# Swapping side chains on a minibinder for a Knr4/Smi1-like protein

The target is a Knr4/Smi1-like domain-containing protein from Bacteroidales.

Target sequence: MIGTPASDEQVLCAEQELGVKFSSDYIDFIKNFGTAYAGMMINALDGNENVVEETKSLREVHPEVTDTYVISDDGSGNPIMINSKGEVEIYYHDSDAEIKTIAPSLEQYIEDNFPEW

Starting minibinder: PSEEELIKEVAEKVIEELKKEFPDVTIEIERIERNGLIIFQLTASDKNGVEIGRVYVFKKKDRIYIFFSGPLFPENAPSFGKNVPNQ

Modelled complex:
């Protein structure tokens, strides 16, 4: 499925559904590209593994997770999330549910992990 | 060459690589401009005219990015992306 750029209305609906405010760089990404590969798969509002569904699934199992939203995973089933400060975090299932900050922003996370040319 | 010419050159190399890997795909290129970014959008279509791949080539700061989506690009897409910017 081709990624579908998100509309302003879709962004607002998703924010209300999840009770979060998306960071400006995530909004820019999903409005420009939708779900797309940017060195890793970044899930937007379209498709079956969209940010709303993935975040709800995580919160159903881990209700203490309330201020983040799930935008990707590390390929091993560990969700990659963005928090209310716009920082990128990973949820390590195997380490007593440890949450670790791995980048100060989505933009920096993409820059750090985009394949070298 | 200008910034736009460098981005377009990379986009043209991506087209060459896509045609090598997927000879039956039709590829169209479009220049778009969003939020001050010059983006070359590639649209890959199958024999029936159905869009099955999309590629965005643009520069931000000092780096050219290649983002892509769609069923044409399976799990091996990262390897494809790595081989293009050597041009």
């Amino acid at each position: 499925m081709i990624g579908t750029p998100a509309s302003d209305e879709q962004v607002l609906c998703a924010e209300q559904e999840l009770g979060v405010k998306f960071s400006s760089d995530y909004i820019d990404f999903i409005k420009n590209f939708g779900t797309a590969y940017a060195g890793m798969m970044i899930n937007a509002l379209d498709g079956n593994e969209n940010v709303v569904e993935e975040t709800k699934s995580l919160r159903e199992v881990h209700p203490e997770v309330t201020d983040t939203y799930v935008i990707s995973d590390d390929g091993s089933g560990n969700p990659i999330m963005i928090n209310s400060k716009g920082e990128v975090e990973i949820y390590y299932h195997d380490s007593d549910a440890e949450i670790k900050t791995i980048a100060p922003s989505l933009e920096q996370y993409i820059e750090d992990n985009f394949p070298e040319w | 060459p200008s910034e736009e010419e460098l981005i377009k050159e990379v986009a043209e190399k991506v087209i060459e690589e896509l045609k090598k890997e997927f000879p039956d795909v039709t590829i169209e290129i479009e220049r778009i401009e969003r939020n001050g970014l010059i983006i070359f959008q590639l649209t890959a279509s199958d024999k029936n005219g159905v869009e099955i791949g999309r590629v965005y080539v643009f520069k931000k700061k000092d780096r050219i990015y290649i983002f892509f989506s769609g069923p044409l690009f399976p799990e091996n897409a990262p390897s494809f992306g790595k081989n293009v910017p050597n041009q």

Nothing here is measured in a lab: the structures and the effects on binding are all computational predictions.

## I to L at position 38, G to Y at 81, K to N at 82

Incorporating these three swaps into the binder is predicted to boost affinity. With no side chain, G81 only grazes the target's W117, whereas Y81 lies against target residues Y37, F114, P115 and W117. Binder position 38 makes no lasting contact either way, and position 82 gives up only faint ones.

An aromatic ring settling among other rings is the likeliest source of the gain, though it is not tested alone. This mutant becomes the template, the design on which further swaps are made.

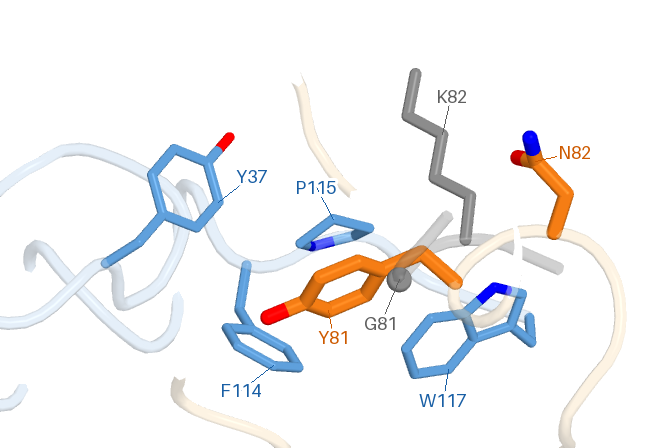
G to Y at position 81 and K to N at 82 beside target Y37, F114, P115 and W117, with old side chains gray, new ones orange and target residues blue. Dashes in these pictures mark polar contacts in a single prediction; the description keeps to bonds found in a majority of the models.

## Y to I at position 56, R to N at 63, S to F at 69

This trio sharply weakens predicted affinity for the target. In the template, Y56 rests on target F33, and S69 hydrogen-bonds to the backbone of target G3. The binder's R63 holds three target residues: E111 by a backbone hydrogen bond, F114 by packing and E116 by a salt bridge.

The mutant cannot be placed reliably on the target, so its contacts are unknown. Disturbing three attachment points at once may simply be too much.

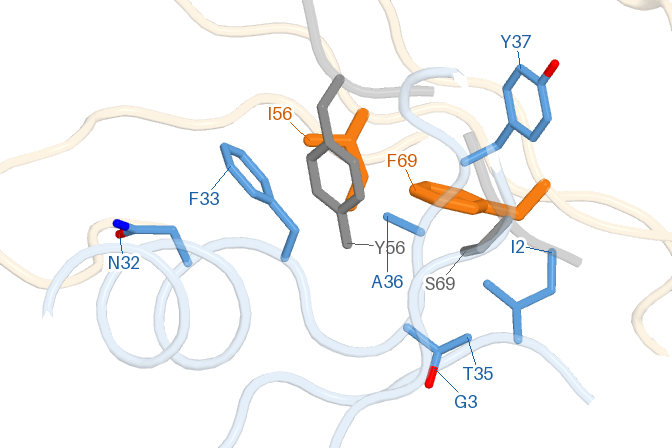
S to F at position 69 and Y to I at 56, near target G3, F33 and T35.

## R to P at position 63, G to R at 70

The computed affinity of this pair trails the template's by a wide margin. P63 keeps none of the arginine's contacts, and proline, lacking a backbone NH, is generally a poor fit for a strand. R70 gains a backbone hydrogen bond with target G3 and leans on target T35, but binder R54 leaves target I2. The new contacts apparently cannot repay the losses.

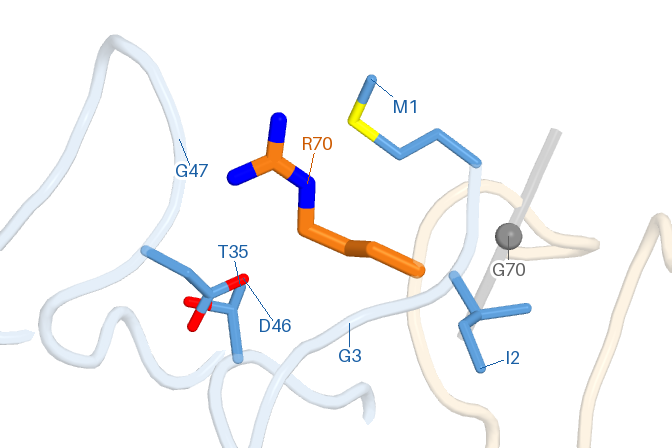
G to R at position 70, with target M1, I2, G3 and T35.

## Y to F at position 56, K to R at 60, I to A at 66

My read on the prediction for these swaps: probably no real difference, so the template stays. F56 still sits on target F33, suggesting that the tyrosine hydroxyl is dispensable, and the small A66 still reaches target W117. R60 turns a glancing contact with target E107 into a salt bridge. Either each swap matters little, or small gains and losses cancel.

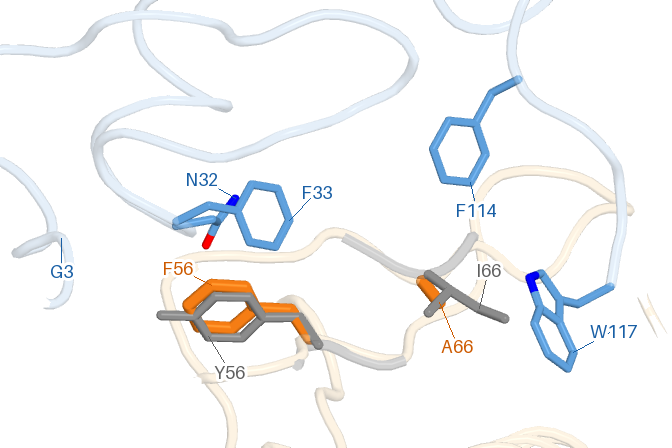
Y to F at position 56 and I to A at 66, with target F33, F114 and W117.

## K to R at position 61, G to M at 70

Making both swaps is expected to reduce affinity. R61 keeps the lysine's salt bridges to target E107 and E111, and M70, like the glycine, only brushes the start of the target chain. The contacts do not explain the drop. One possibility is that the binder's loop needs a backbone shape that glycine adopts most easily.

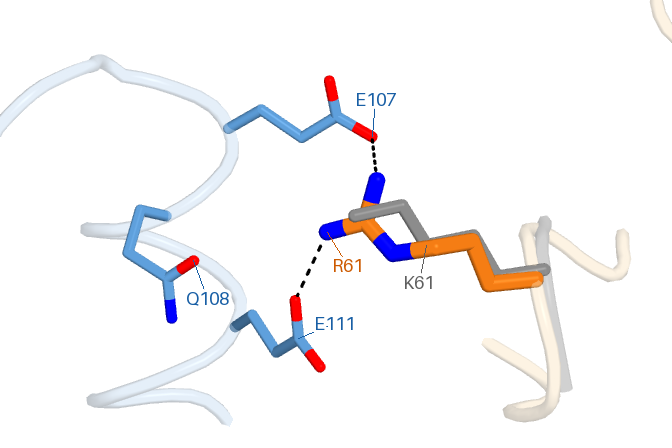
K to R at position 61, beside target E107, Q108 and E111.

## Y to W at position 56, Y to I at 81

Together, these two weaken modelled affinity for the target. The larger W56 keeps target F33 and also reaches target A36. I81, however, retains just a trace of contact with target W117, where the tyrosine covers four residues. That loss is the more obvious suspect, since a short, branched side chain cannot offer a ring's broad face.

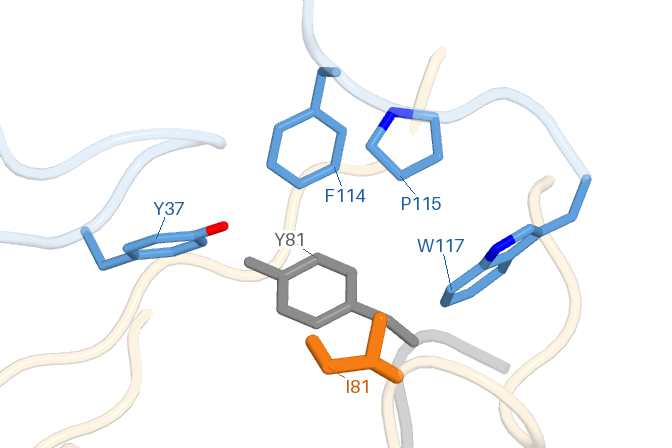
Y to I at position 81, with target Y37, F114, P115 and W117.

## G to Y at position 70, Y to A at 81

The affinity predicted for this mutant falls far below the template's. Y70 finds target M41, but A81 has no stable contact, and binder A77 comes away from target Y37. The binder's second helix seems to lose its grip, and a bulky residue in place of the loop glycine may add to the damage.

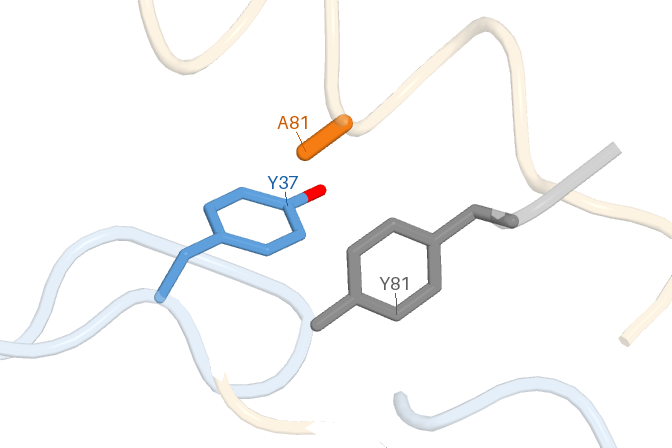
Y to A at position 81 near target Y37, with the old binder overlaid on the new pose.

## Y to N at position 56, Y to W at 65, Y to G at 81

I read the modelling here as a probable loss in affinity. N56 still meets target F33, and W65 extends beyond target F114 to I110 and E111. Meanwhile, G81 gives up the tyrosine's packing, binder F67 loses target I110, and binder R63 loses its bond to target E111.

The tryptophan may be taking contacts from its neighbors more than adding any. The missing ring at 81 is again a plausible cost.

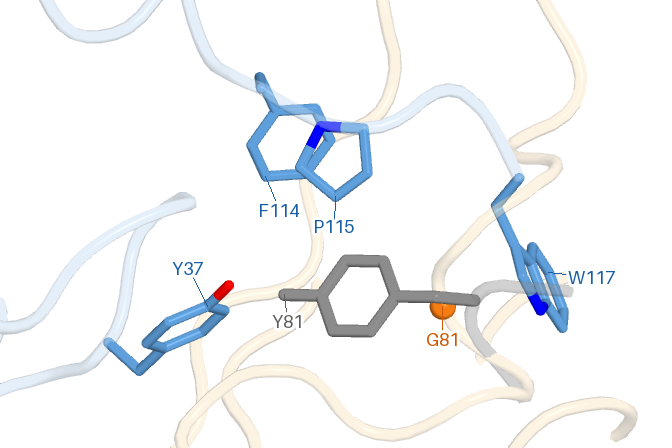
Y to G at position 81, facing target Y37, F114, P115 and W117.

## R to Y at position 34, R to V at 63, I to M at 66

Introducing this set is predicted to lower affinity. Y34 stays against target N32 but trades the hydrogen bond to that residue's backbone for one to target D28. V63 only skims target F114, and M66 slips off target W117. Short, uncharged valine cannot replace the polar contacts of R63, which likely accounts for part of the decline.

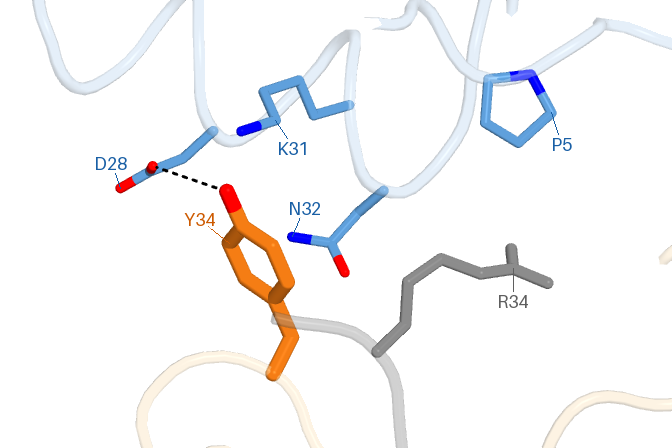
R to Y at position 34, with target P5, D28, K31 and N32.

## N to D at position 35, A to R at 77, Y to A at 81

This combination weakens computed affinity for the target. D35 drops the asparagine's hydrogen bond to target N32. R77 keeps target Y37 and adds target P115, while A81 is left scarcely touching target W117. The arginine thus covers part of the surface that the tyrosine vacates, but seemingly too little to offset the losses.

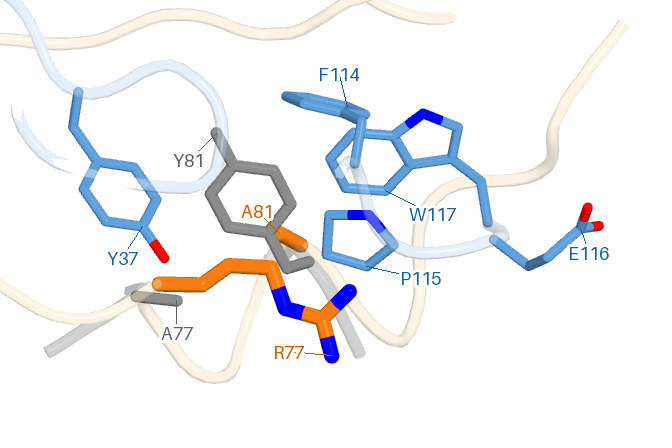
Y to A at position 81 and A to R at 77, near target Y37, P115 and W117.

## L to N at position 37, R to S at 54, Y to K at 56

The modelled affinity with these swaps lags far behind the template's. Hydrogen bonds appear from N37 to target N32 and from K56 to the backbone of target G3. Yet target I2 loses its packing with binder positions 51 and 54, and binder F67 parts from target I110.

K56 still lies on target F33, but without a ring. Polar bonds, which must compete with water, look like a poor exchange for this packing.

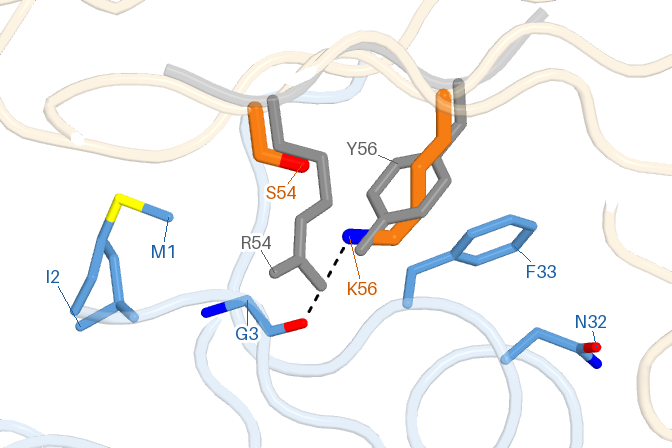
Y to K at position 56 and R to S at 54, with target I2, G3 and F33.

## L to F at position 37, G to A at 53, N to F at 82

My take on this prediction: probably a large loss in affinity. F37 loses the leucine's faint contacts with target N32 and F33, A53 grazes target I2 as the glycine does, and position 82 stays unengaged. These small changes do not explain the result, and the trouble could lie within the binder's own fold.

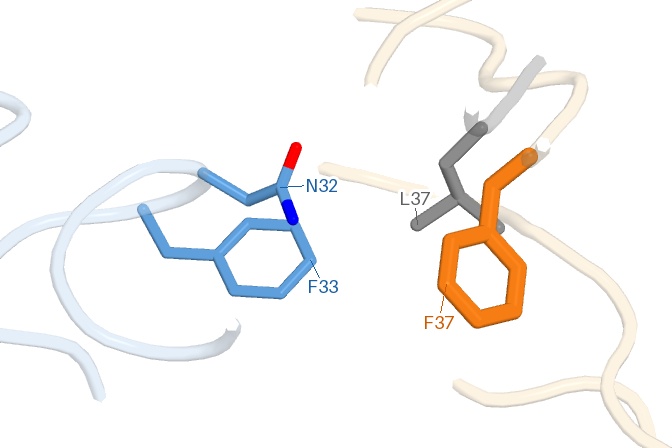
L to F at position 37, near target N32 and F33.

## E to A at position 51, K to N at 61

Incorporating this pair is predicted to leave affinity about the same, and neither swap is kept. A51 loses most of the glutamate's contact with target I2. N61 replaces salt bridges to target E107 and E111 with a hydrogen bond to E107. Those bridges may be worth little, as is common for charges on a loop.

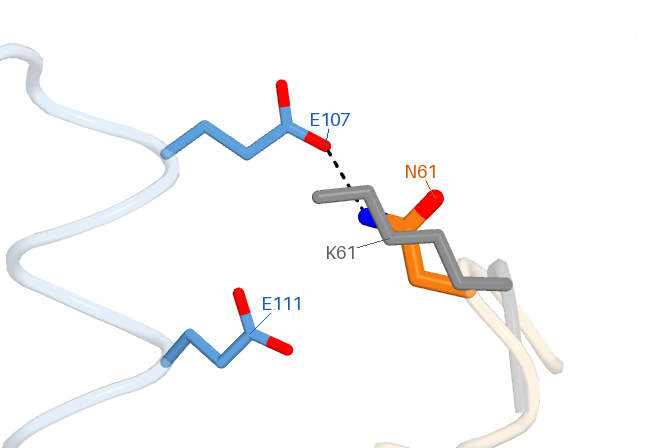
K to N at position 61, beside target E107 and E111.

## F to L at position 67, N to L at 83

The two leucines weaken expected affinity for the target. Binder F67 sits in a hydrophobic patch formed by target F29, F33, A38, I110 and F114. L67 reaches all of these except I110, and binder I66 also loses target W117. Position 83 has no lasting contact in either form, so an underfilled patch is the simplest interpretation.

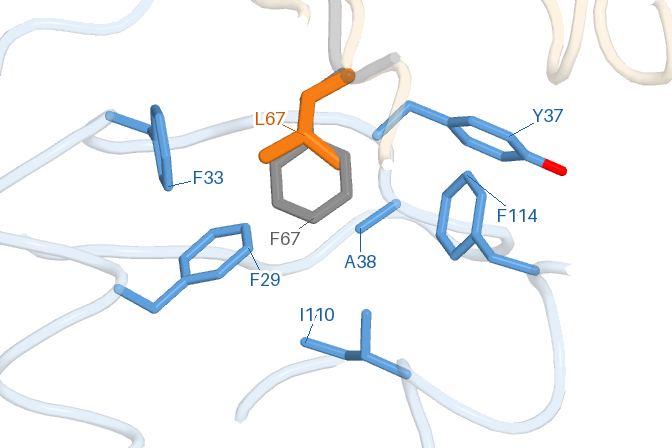
F to L at position 67, among target F29, F33, Y37, A38, I110 and F114.

## P to D at position 78, P to A at 85

The predicted affinity conferred by these swaps exceeds the template's. A85 nestles against target W117, which the proline only brushes, and D78 comes lightly alongside target P115. Elsewhere, binder I64 gains packing with W117 as binder N86 loses it. Binder F73 meets target Y37, and binder S69 adds a bond to the backbone of target T35.

Both prolines lie in the binder's second helix, so replacing them may let it seat better, though their shares cannot be separated. This mutant becomes the new template.

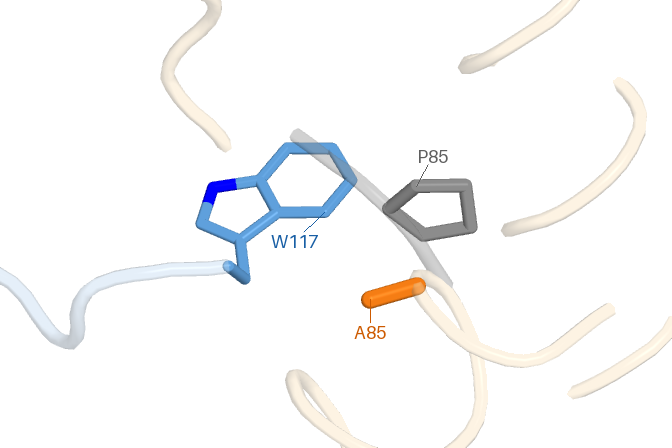
P to A at position 85, next to target W117.

## R to L at position 34, K to I at 60

My read on the computed result: probably a loss in affinity. L34 still touches target N32, but its side chain cannot make the arginine's hydrogen bond to the backbone there. I60 gives up a marginal contact with target E107. Both swaps put hydrocarbon near polar target residues, a likely mismatch.

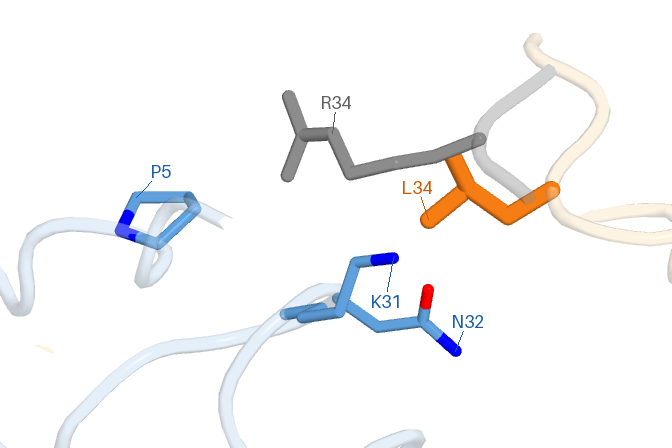
R to L at position 34, with target P5, K31 and N32.

## I to V at position 52, Y to E at 65

Adding these swaps is predicted to cut affinity steeply. Position 52 just skims target I2 either way. E65 loses the tyrosine's packing on target F114, and its strand loosens: R63, I64 and F67 lose interactions with target E111, W117 and Y37, respectively. A negative charge probably suits neither the hydrophobic surface nor the target glutamates nearby.

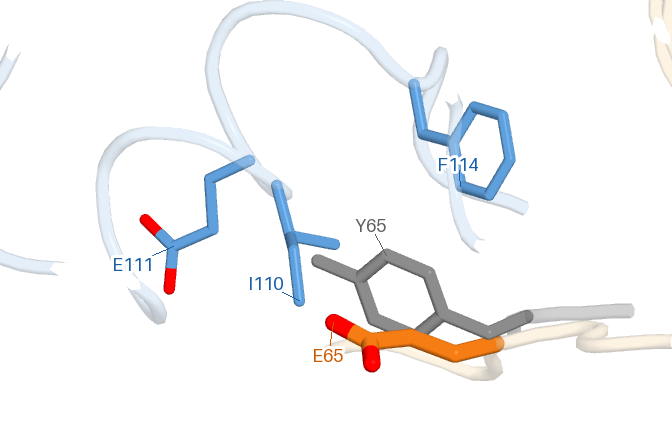
Y to E at position 65, facing target I110, E111 and F114.

## S to L at position 69, Y to W at 81, A to V at 85

These three larger side chains greatly weaken modelled affinity. L69 presses on target I2 and A36 but forfeits the serine's bonds to the target backbone at G3 and T35. W81 keeps target F114 and P115 while losing Y37, and V85 stays on target W117. Binder K61, R63 and I64 also lose polar contacts, suggesting that the added bulk shifts the wider interface.

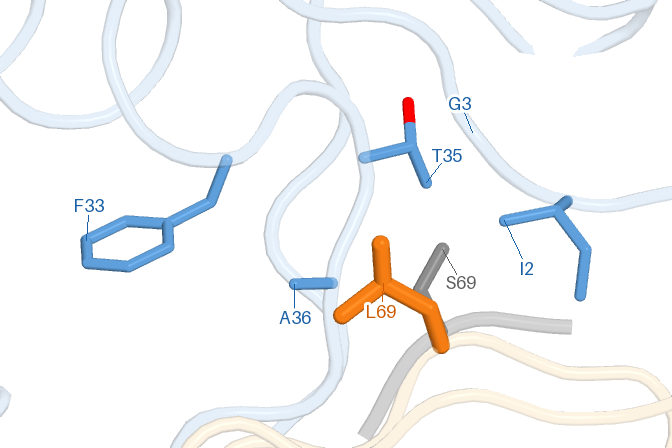
S to L at position 69, with target I2, G3, T35 and A36.

## Y to E at position 56, I to V at 64, I to L at 66

The affinity expected from this set trails the template's. E56 still contacts target F33, but offers it a charge in place of a ring. V64 stays against target W117 without the backbone hydrogen bond, and L66 leaves W117. Binder F67 and Y81 both lose target Y37, so the cost may be spread over several sites.

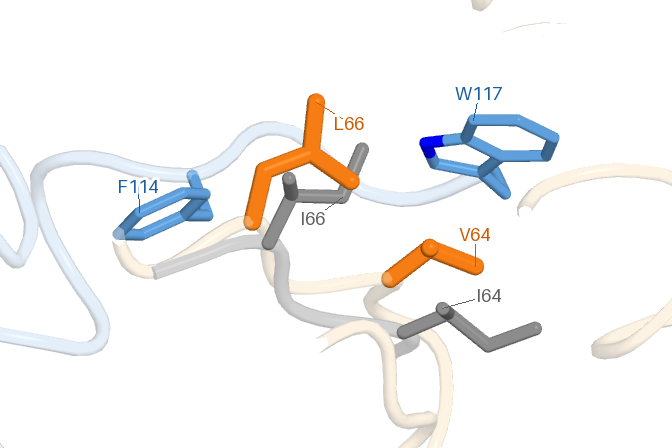
I to V at position 64 and I to L at 66, near target F114 and W117.

## The resulting design

The best design carries I to L at position 38, P to D at 78, G to Y at 81, K to N at 82 and P to A at 85. Its predicted binding is far better than the starting minibinder's, and its interface is modelled with confidence.

Final sequence: PSEEELIKEVAEKVIEELKKEFPDVTIEIERIERNGLLIFQLTASDKNGVEIGRVYVFKKKDRIYIFFSGPLFPENADSFYNNVANQ

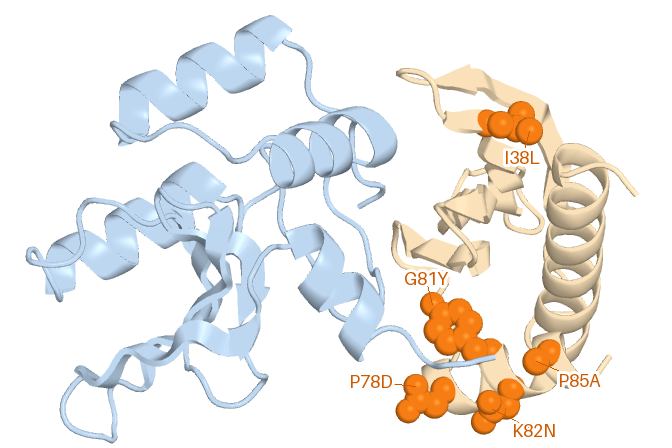
The whole final complex, with the target pale blue, the binder pale orange and side chains that differ from the start as orange spheres.

## What this target wants from a binder

The predictions favor aromatic side chains against the target's hydrophobic surface, although every mutant combines swaps and single-position preferences remain inferences. The binder's fourth strand is central: F67 fills the patch around target F29, F33 and I110, Y65 covers target F114, and F68 pairs its backbone with target Y37. On the third strand, either Y or F at 56 appears to suit target F33.

In the second helix, the favored choices are tyrosine at 81, across target Y37, F114 and P115, and aspartate at 78 with alanine at 85 in place of prolines, the alanine meeting target W117. Polar residues seem most useful where they bond to the target's backbone, as binder R34, R63 and S69 do. Salt bridges from positions 60 and 61 appear less important.

The predictions disfavor mutants that put bulk at 69 or 70, place a charge at 56 or 65, shrink F67, or replace R63 or Y81. New contacts elsewhere do not rescue any of those tried.